The starting design is an antibody Fv modelled against a heavy metal-binding domain-containing protein from Neolewinella, possibly just one domain of it.

Target: MLTTTVDQLTTHHITQYLGVVSGSSIIGGEERGLLAAALGAAADGIPAPYERLEREARLRAMDHMRQQAELVGGQAIVGLQIKHELLDASRQITLVLALGTAVKLQGW

Starting Fv: VH: QVQLQQSGAELVKPGASVKLSCKASGYIFIFAEMYWVKQRPGQGLEWIGEIRPQNGYTNFNEKFKSKATLTVDKSSSTAYMQLSSLTSEDSAVYYCTRYYDSFYWGQGTLVTVSA VL: DIQMTQSPASLSVSVGETVTITCRASENDDLFIAWYQQKQGKSPQLLVYADSFLADGVPSRFSGSGSGTQYSLKINSLQSEDFGSYYCQHYFGRPRTFGGGTKLEIK

Co-folded model of the target and the binder:
């Protein structure tokens, strides 16, 4: 599903705004690595193991958002935002949240 | 502690349907996707499909799309898989497995399709 | 659909040896690889997720590695409790395909 950070598409006409869709995932929940460590390394680069865990969590959050978009008949998502929220610093548990607006496109 | 308790073994006739259950405990049921996996005797693992209890979203391996139906009952934290039009090829152990940020497996349910 | 080609299909090895099992993906697109151990008559158990992270309680003699389309599970200093079947899976894309499995037998 086409997903973009911009709120309009130059290649397609939006015919309908279907509403906000969201998805979330956790880093460091039951057995996983730590988003806090990955973000703490931003000035010096993110260590490869934490980069892989963050990428998995981000893609999972986006996948959940796209599931919502599909269920409401969406053909694309515009205005994508990704947010990371520290839930428990001592256990390094971080929420990854994906937000966007599901839309219908002309000729789809 | 995460636990997935599956229903007991089934002996069924060809052409019938069977509904398997997977009762979850030890986590918040609506936060994790439930997958179903088939394993024929002496053979490997096949991913059947998934359901997300939060919103009822399903996705299937194309091979199983007309064979399996996935549902959940949020109030009992139970996932179900119905298998239809059973043949001998459907004789297998069926597992439920929970995905969130790790995988936990049920003990499996043996389904035997016999004339 | 992404296919996982796992090799070898079987191995006969002695306690103390080092074993490497490989999986090749048919495509290189946002793969995340898990490895499972299945002892006879039991459900699969997670060993490795996200290519190289060990699940809780898994001994350090197990390690996962790989990138692109090539992934491996390595068992150093094989123990008698390690025999059984091993499976890889890509678990982000759909269908979330398993490899064909590797039966590890003690010689």
């Amino acid at each position: 599903m086409l997903t973009t950070t911009v709120d309009q598409l130059t290649t397609h006409h939006i015919t309908q705004y279907l509403g906000v869709v969201s998805g979330s995932s956790i880093i460091g929940g039951e057995e996983r690595g730590l988003l806090a460590a990955a973000l703490g390394a931003a000035a010096d680069g993110i260590p490869a193991p934490y980069e892989r865990l963050e990428r998995e969590a981000r893609l999972r959050a986006m996948d959940h958002m796209r599931q919502q978009a599909e269920l409401v008949g969406g053909q694309a998502i515009v205005g994508l935002q990704i947010k990371h929220e520290l839930l428990d610093a001592s256990r390094q548990i971080t929420l990854v949240l994906a937000l966007g607006t599901a839309v219908k496109l002309q000729g789809w | 502690q995460v636990q997935l308790q599956q229903s007991g073994a089934e002996l069924v006739k060809p052409g019938a349907s069977v509904k398997l259950s997977c009762k979850a405990s030890g986590y918040i049921f609506i936060f994790a996707e439930m997958y179903w996996v088939k394993q024929r005797p002496g053979q490997g693992l096949e991913w059947i499909g998934e359901i997300r209890p939060q919103n009822g979203y399903t996705n299937f391996n194309e091979k199983f799309k007309s064979k399996a139906t996935l549902t959940v009952d949020k109030s009992s934290s139970t996932a179900y898989m119905q298998l239809s039009s059973l043949t001998s090829e459907d004789s297998a152990v069926y597992y439920c497995t929970r995905y969130y940020d790790s995988f936990y497996w049920g003990q499996g349910t043996l389904v035997t399709v016999s004339a | 659909d992404i296919q996982m080609t796992q090799s070898p299909a079987s191995l006969s090895v002695s306690v103390g040896e080092t074993v490497t099992i490989t999986c090749r993906a048919s495509e290189n697109d946002d793969l995340f690889i898990a490895w499972y151990q299945q002892k006879q008559g039991k459900s699969p158990q997670l060993l490795v997720y996200a290519d190289s992270f060990l699940a809780d309680g898994v001994p350090s003699r197990f390690s996962g590695s790989g990138s692109g389309t090539q992934y491996s599970l390595k068992i150093n200093s094989l123990q008698s409790e390690d025999f059984g079947s091993y499976y890889c899976q890509h678990y982000f894309g759909r269908p979330r395909t398993f490899g064909g499995g590797t039966k590890l037998e003690i010689k």

All complexes here are computer models, so every binding outcome is a prediction rather than a measurement. Binder residues are marked HC (heavy chain) or LC (light chain) and numbered sequentially along each chain; unmarked residues are the target's.

The Fv lies along a highly charged helix. The light chain covers the stretch from P49 to D63, CDR-H2 covers H64 to L71, and CDR-H3 reaches between R60 and the neighbouring strand and loop, I26 to R32. Each trial is made from, and compared with, the best design so far, called the reference.

## Trial 1

HC R52Y/D101S comes out ahead in the prediction and becomes the reference. HC Y52 hydrogen-bonds to H64 and rests against it, just as the arginine does. HC D101 sits near the like charge of E30, whereas neutral serine hydrogen-bonds to E31 and the G28 backbone, giving up the contacts with R32. Relief of repulsion beside this acidic loop is a plausible reason, though either substitution could be responsible.

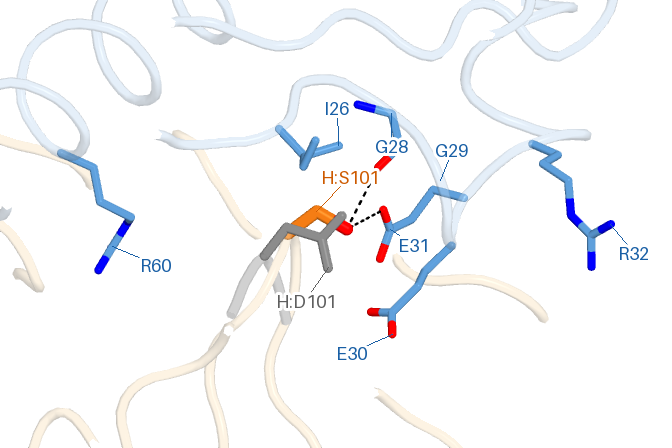
HC D101S near G28, E30, E31 and R32, with the old side chain gray, the new one orange and target residues blue. Here and below, any dashes link polar atoms that lie close in one sampled model; some don't hold up in repeat predictions, and the text doesn't count them.

## Trial 2

HC Y100N with LC F53I comes out ahead in the prediction, and both are carried forward. HC N100 trades the ring's contact with I26 and E30 for hydrogen bonds to R60 and the I26 backbone, and HC S101 picks up the same partners. In CDR-L2, LC I53 keeps P49 and L53 and also reaches L34. A branched aliphatic side chain may suit this hydrophobic patch, but its share of the gain is unknown.

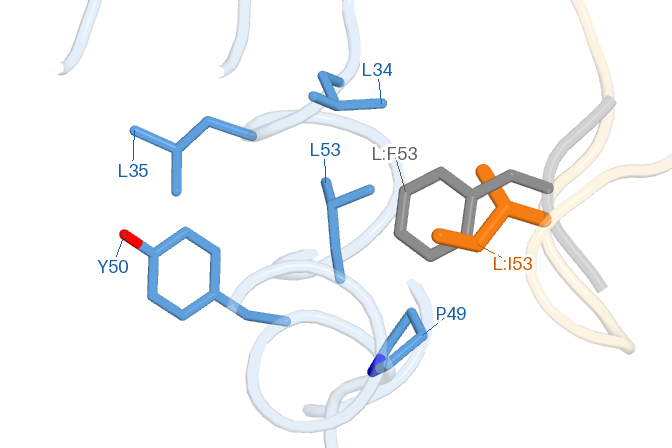
LC F53I beside L34, P49 and L53.

## Trial 3

HC Y104H with LC Y49N comes out level in the prediction, so the reference stays. HC Y104 leans on E30, which histidine only grazes, while framework position LC 49 makes marginal contact with either side chain. HC N100 and HC S101 lose their bonds to R60 at no evident net cost.

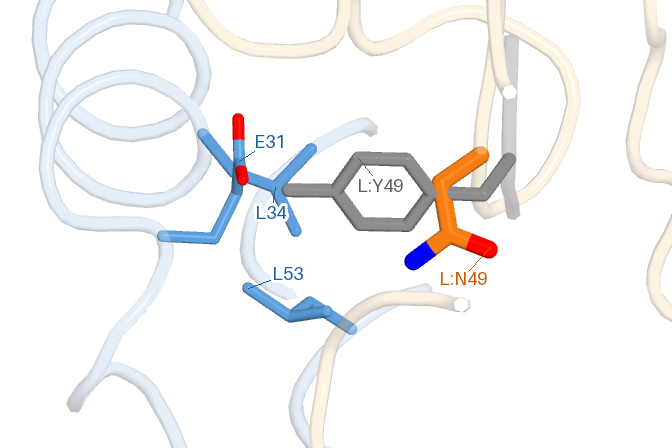
LC Y49N near E31, L34 and L53.

## Trial 4

The prediction puts HC Y52I with LC S52A behind. HC I52 still touches H64 but has no polar group to bond with it, and new contacts from HC Q54 to H64 and S24 apparently do not compensate. LC S52 only brushes P49, so the heavy-chain change is the likelier cause.

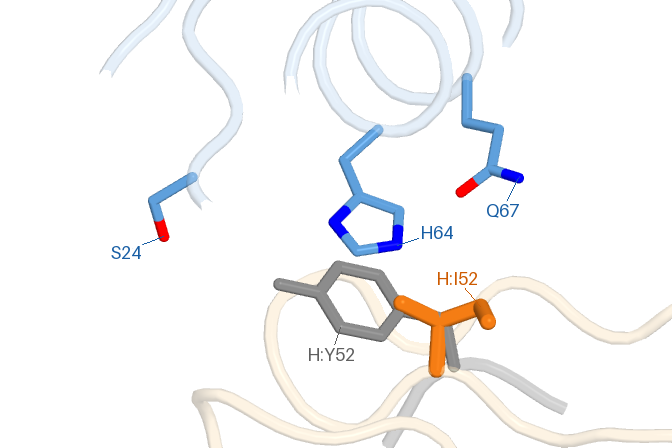
HC Y52I with S24, H64 and Q67.

## Trial 5

HC E33L/Y99H comes out far behind in the prediction. In CDR-H1, leucine removes a like charge near D63 but also the hydrogen bond to H64, leaving no steady contact. HC H99 keeps the tyrosine's bond to E56, yet no longer lies against E56 and R60. Both losses may contribute.

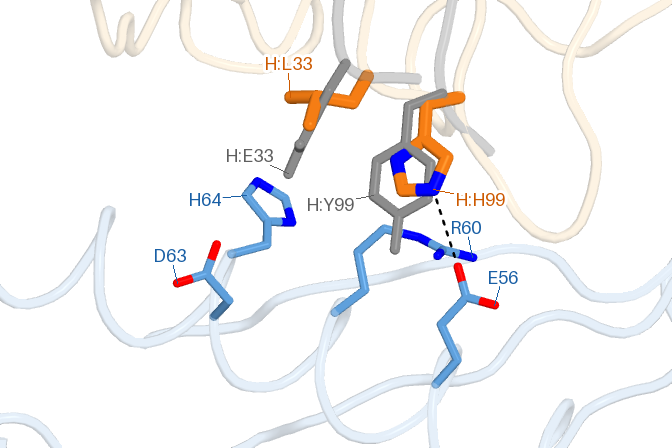
HC Y99H and HC E33L with E56, R60, D63 and H64.

## Trial 6

HC Y99E with LC L31N falls behind in the prediction. HC E99 forms a salt bridge with R60, but it also brings a negative charge next to E56 and gives up the ring's packing. A neutral aromatic probably fits better between these opposite charges. LC 31 bonds to R52 through its backbone both before and after.

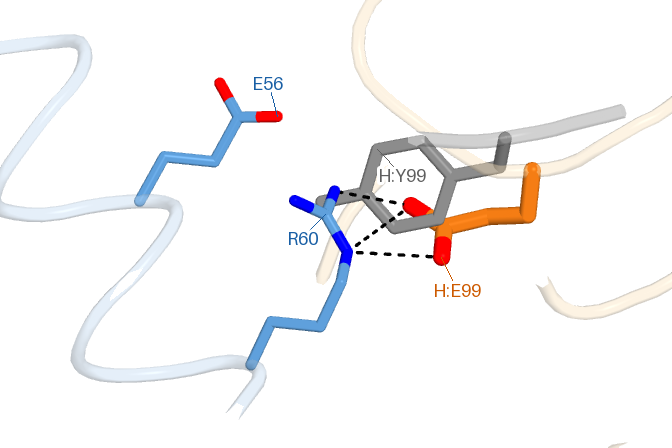
HC Y99E beside E56 and R60.

## Trial 7

HC Y99N with LC L31Y also comes out behind in the prediction. HC N99 makes no lasting contact with the target, while LC Y31 preserves the backbone bond to R52. Histidine, glutamate and asparagine all lose the packing at HC 99, which suggests that the tyrosine ring matters, although none is tested alone.

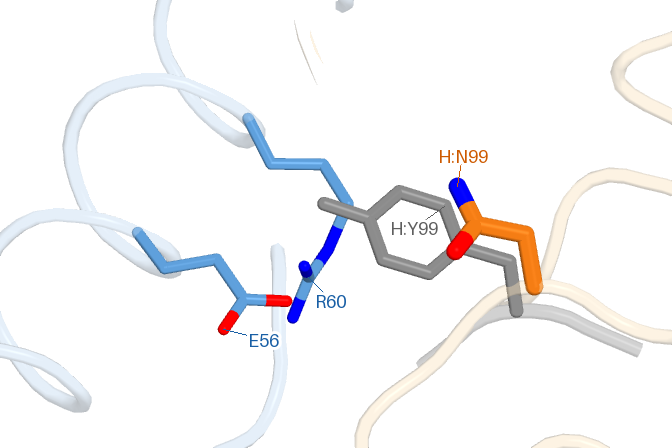
HC Y99N beside E56 and R60.

## Trial 8

HC N55T with LC F92R finishes about even in the prediction and is not kept. HC T55 loses the hydrogen bond to Q67 and most of the contact with L71. In CDR-L3, LC R92 stays against L59 and adds a salt bridge to D63, but approaches the like charge of R66. These effects may cancel, or may all be small.

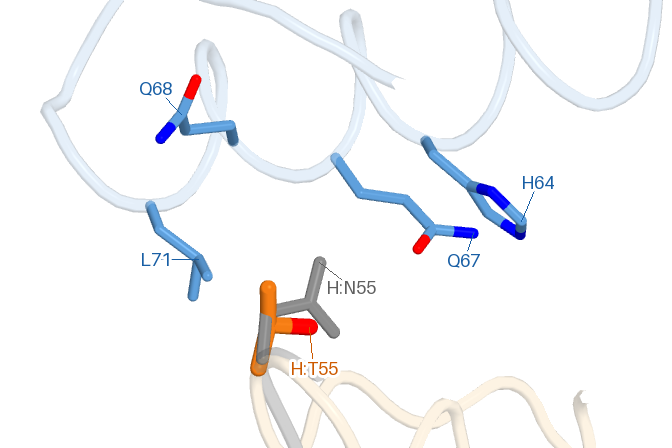
HC N55T near Q67 and L71.

## Trial 9

HC N55T with LC F92Y likewise comes out level in the prediction. HC T55 sheds the same contacts, and LC Y92 rests on L59 as phenylalanine does. With no new salt bridge to offset the threonine, the simplest reading is that both positions are fairly tolerant.

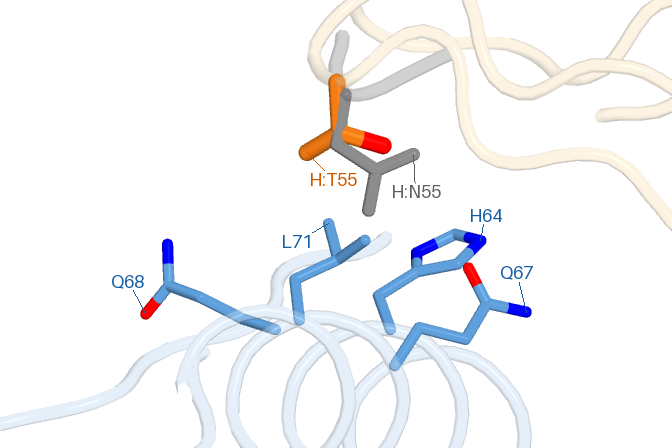
HC N55T with H64, Q67, Q68 and L71.

## Trial 10

HC N55V/Y57N comes out behind in the prediction. HC Y57 spreads across Q67, E70 and L71 and hydrogen-bonds to E70, whereas asparagine offers only a bond to Q67. HC V55 has no steady contact. Since HC 55 tolerates threonine, the missing ring is the stronger suspect, and new bonds from HC Y52 and HC N59 do not rescue the design.

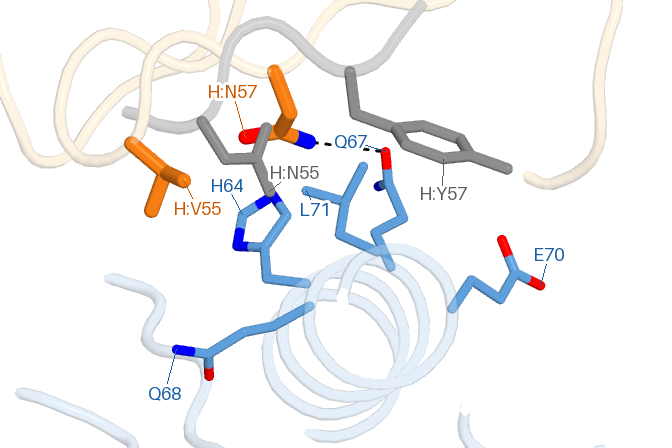
HC Y57N and HC N55V near Q67, E70 and L71.

## Trial 11

In the prediction, LC L31N/F32N comes out behind. LC F32 in CDR-L1 lies across R52, R55, E56 and L59, where a flat ring can cover both leucine and the carbon stretches of charged side chains. Asparagine replaces all that with a hydrogen bond to E56, probably a poor exchange. LC N31 also loses the backbone bond to R52.

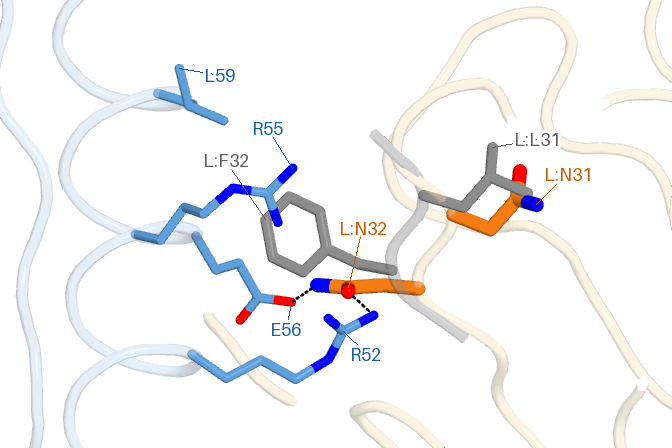
LC F32N and LC L31N with R52, R55, E56 and L59.

## Trial 12

HC R98H with LC F32E lands far behind in the prediction. The model cannot place this Fv reliably, so its contacts are unknown. In the reference pose, the substitutions would remove the HC R98 salt bridge to E30 and swap the LC F32 ring for an acid near E56. Either could be damaging.

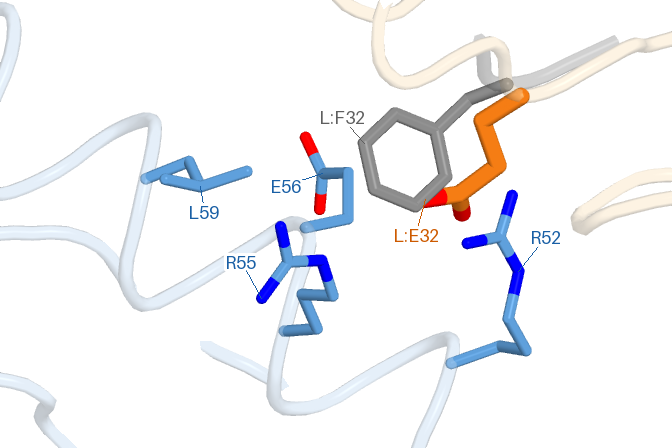
LC F32E laid onto the reference pose, with R52, R55, E56 and L59.

## Trial 13

HC Y57E with LC F32Y comes out far behind in the prediction, again without a trustworthy binding pose. Glutamate at HC 57 would remove the ring and face E70 with a like charge. The added hydroxyl at LC 32 looks milder, but this pairing cannot show whether it is tolerated.

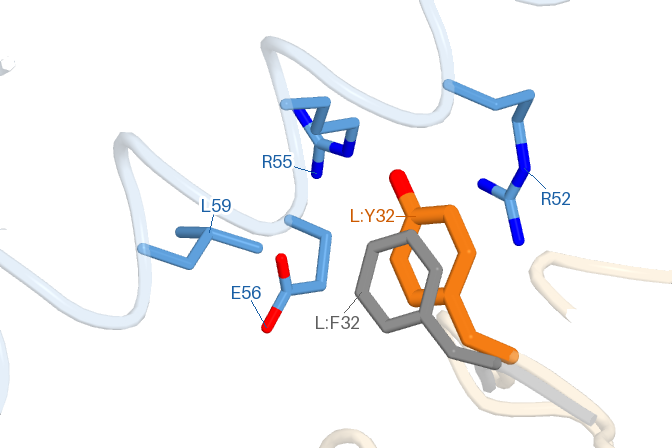
LC F32Y laid onto the reference pose, with R52, R55, E56 and L59.

## Trial 14

HC Y57N/Y104K ends up behind in the prediction. HC N57 only skims Q67, and HC K104 loses the tyrosine's contact with E30 without forming a salt bridge. CDR-H3 also loses bonds to I26 and R60. HC Y57N doing poorly with different partners strengthens the case for the ring there.

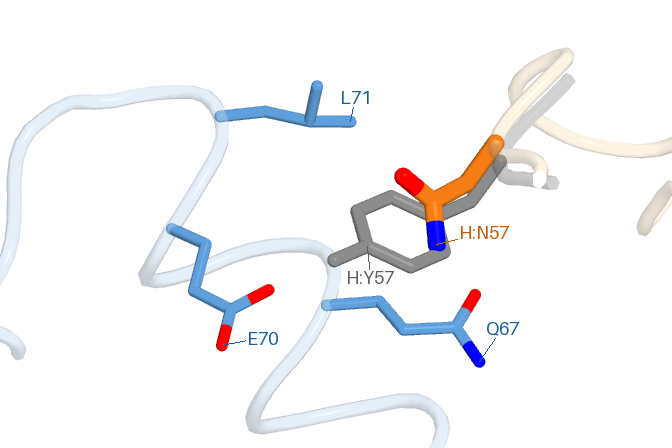
HC Y57N with Q67, E70 and L71.

## Trial 15

HC E33D/N100Q comes out ahead in the prediction and becomes the reference. The shorter HC D33 keeps the bond to H64 without crowding the charge of D63. HC Q100 rests against I26 and bonds to R60 through its own backbone, while HC S101 switches from I26 and R60 to E30 and E31. Less repulsion and a better-seated loop could each explain the gain.

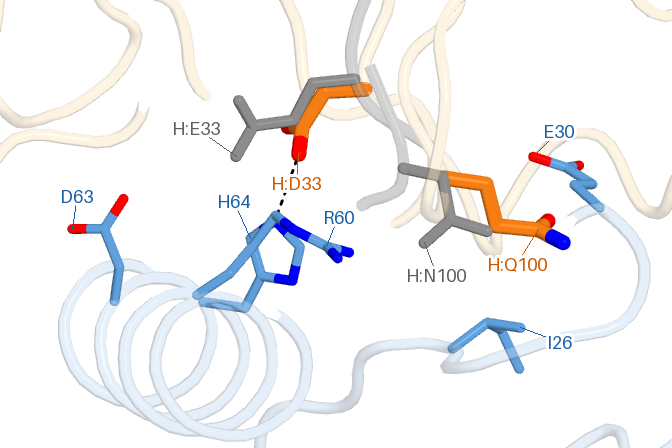
HC N100Q and HC E33D with I26, E30, R60, D63 and H64.

## Trial 16

HC Y52R/Y57F comes out behind in the prediction. The restored HC R52 bonds to H64 and Q67, but HC D33 and HC N55 lose their bonds to those residues. HC F57 keeps Q67 and L71 yet, lacking the hydroxyl, loses E70. The cost cannot be assigned to either substitution alone.

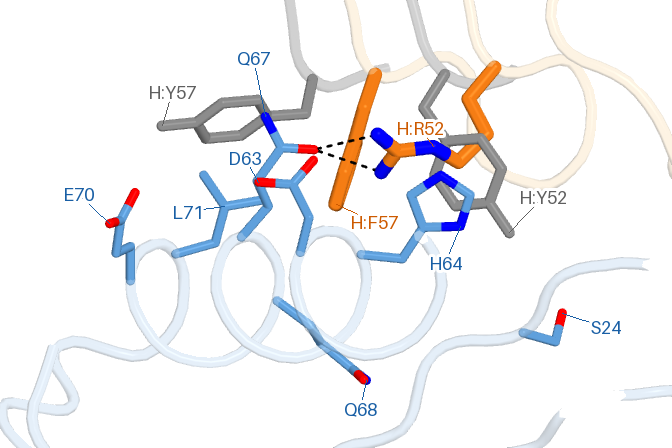
HC Y57F and HC Y52R with H64, Q67, E70 and L71.

## The resulting design

The best design is that of trial 15, carrying HC E33D/R52Y/Y100Q/D101S and LC F53I. It comes out far ahead of the start in the prediction, with a confidently modelled interface.

Final Fv: VH: QVQLQQSGAELVKPGASVKLSCKASGYIFIFADMYWVKQRPGQGLEWIGEIYPQNGYTNFNEKFKSKATLTVDKSSSTAYMQLSSLTSEDSAVYYCTRYQSSFYWGQGTLVTVSA VL: DIQMTQSPASLSVSVGETVTITCRASENDDLFIAWYQQKQGKSPQLLVYADSILADGVPSRFSGSGSGTQYSLKINSLQSEDFGSYYCQHYFGRPRTFGGGTKLEIK

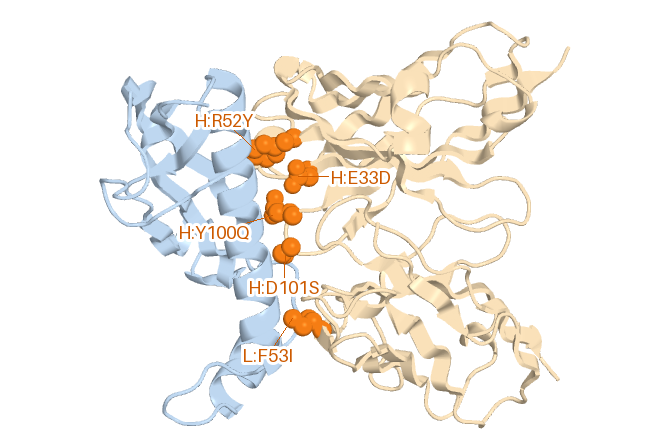
The whole final complex, with the target pale blue, the binder pale orange and side chains that differ from the start as orange spheres.

Substitutions always come in pairs here, so preferences at single positions are inferences. The predictions favor aromatic rings along the helix: LC F32 over R52 to L59, HC Y99 against E56 and R60, and HC Y57 over Q67, E70 and L71. They also favor hydrogen bonds to H64 from HC Y52 and a short HC D33, glutamine at HC 100 against I26, neutral serine at HC 101 by the acidic loop, and isoleucine at LC 53 against P49 and L53.

Salt bridges accompany these contacts: HC R98 with E30, LC D30 with R52 and R55, LC D51 with R52, and LC R94 with D63. Of these binder residues, only HC R98 is ever varied. HC 55, LC 49 and LC 92 appear to have some latitude.

The predictions argue against shrinking the rings at LC 32, HC 57 and HC 99 to small polar side chains, putting aliphatic residues where H64 finds its hydrogen bonds, and crowding E30, E56, D63 or E70 with acids.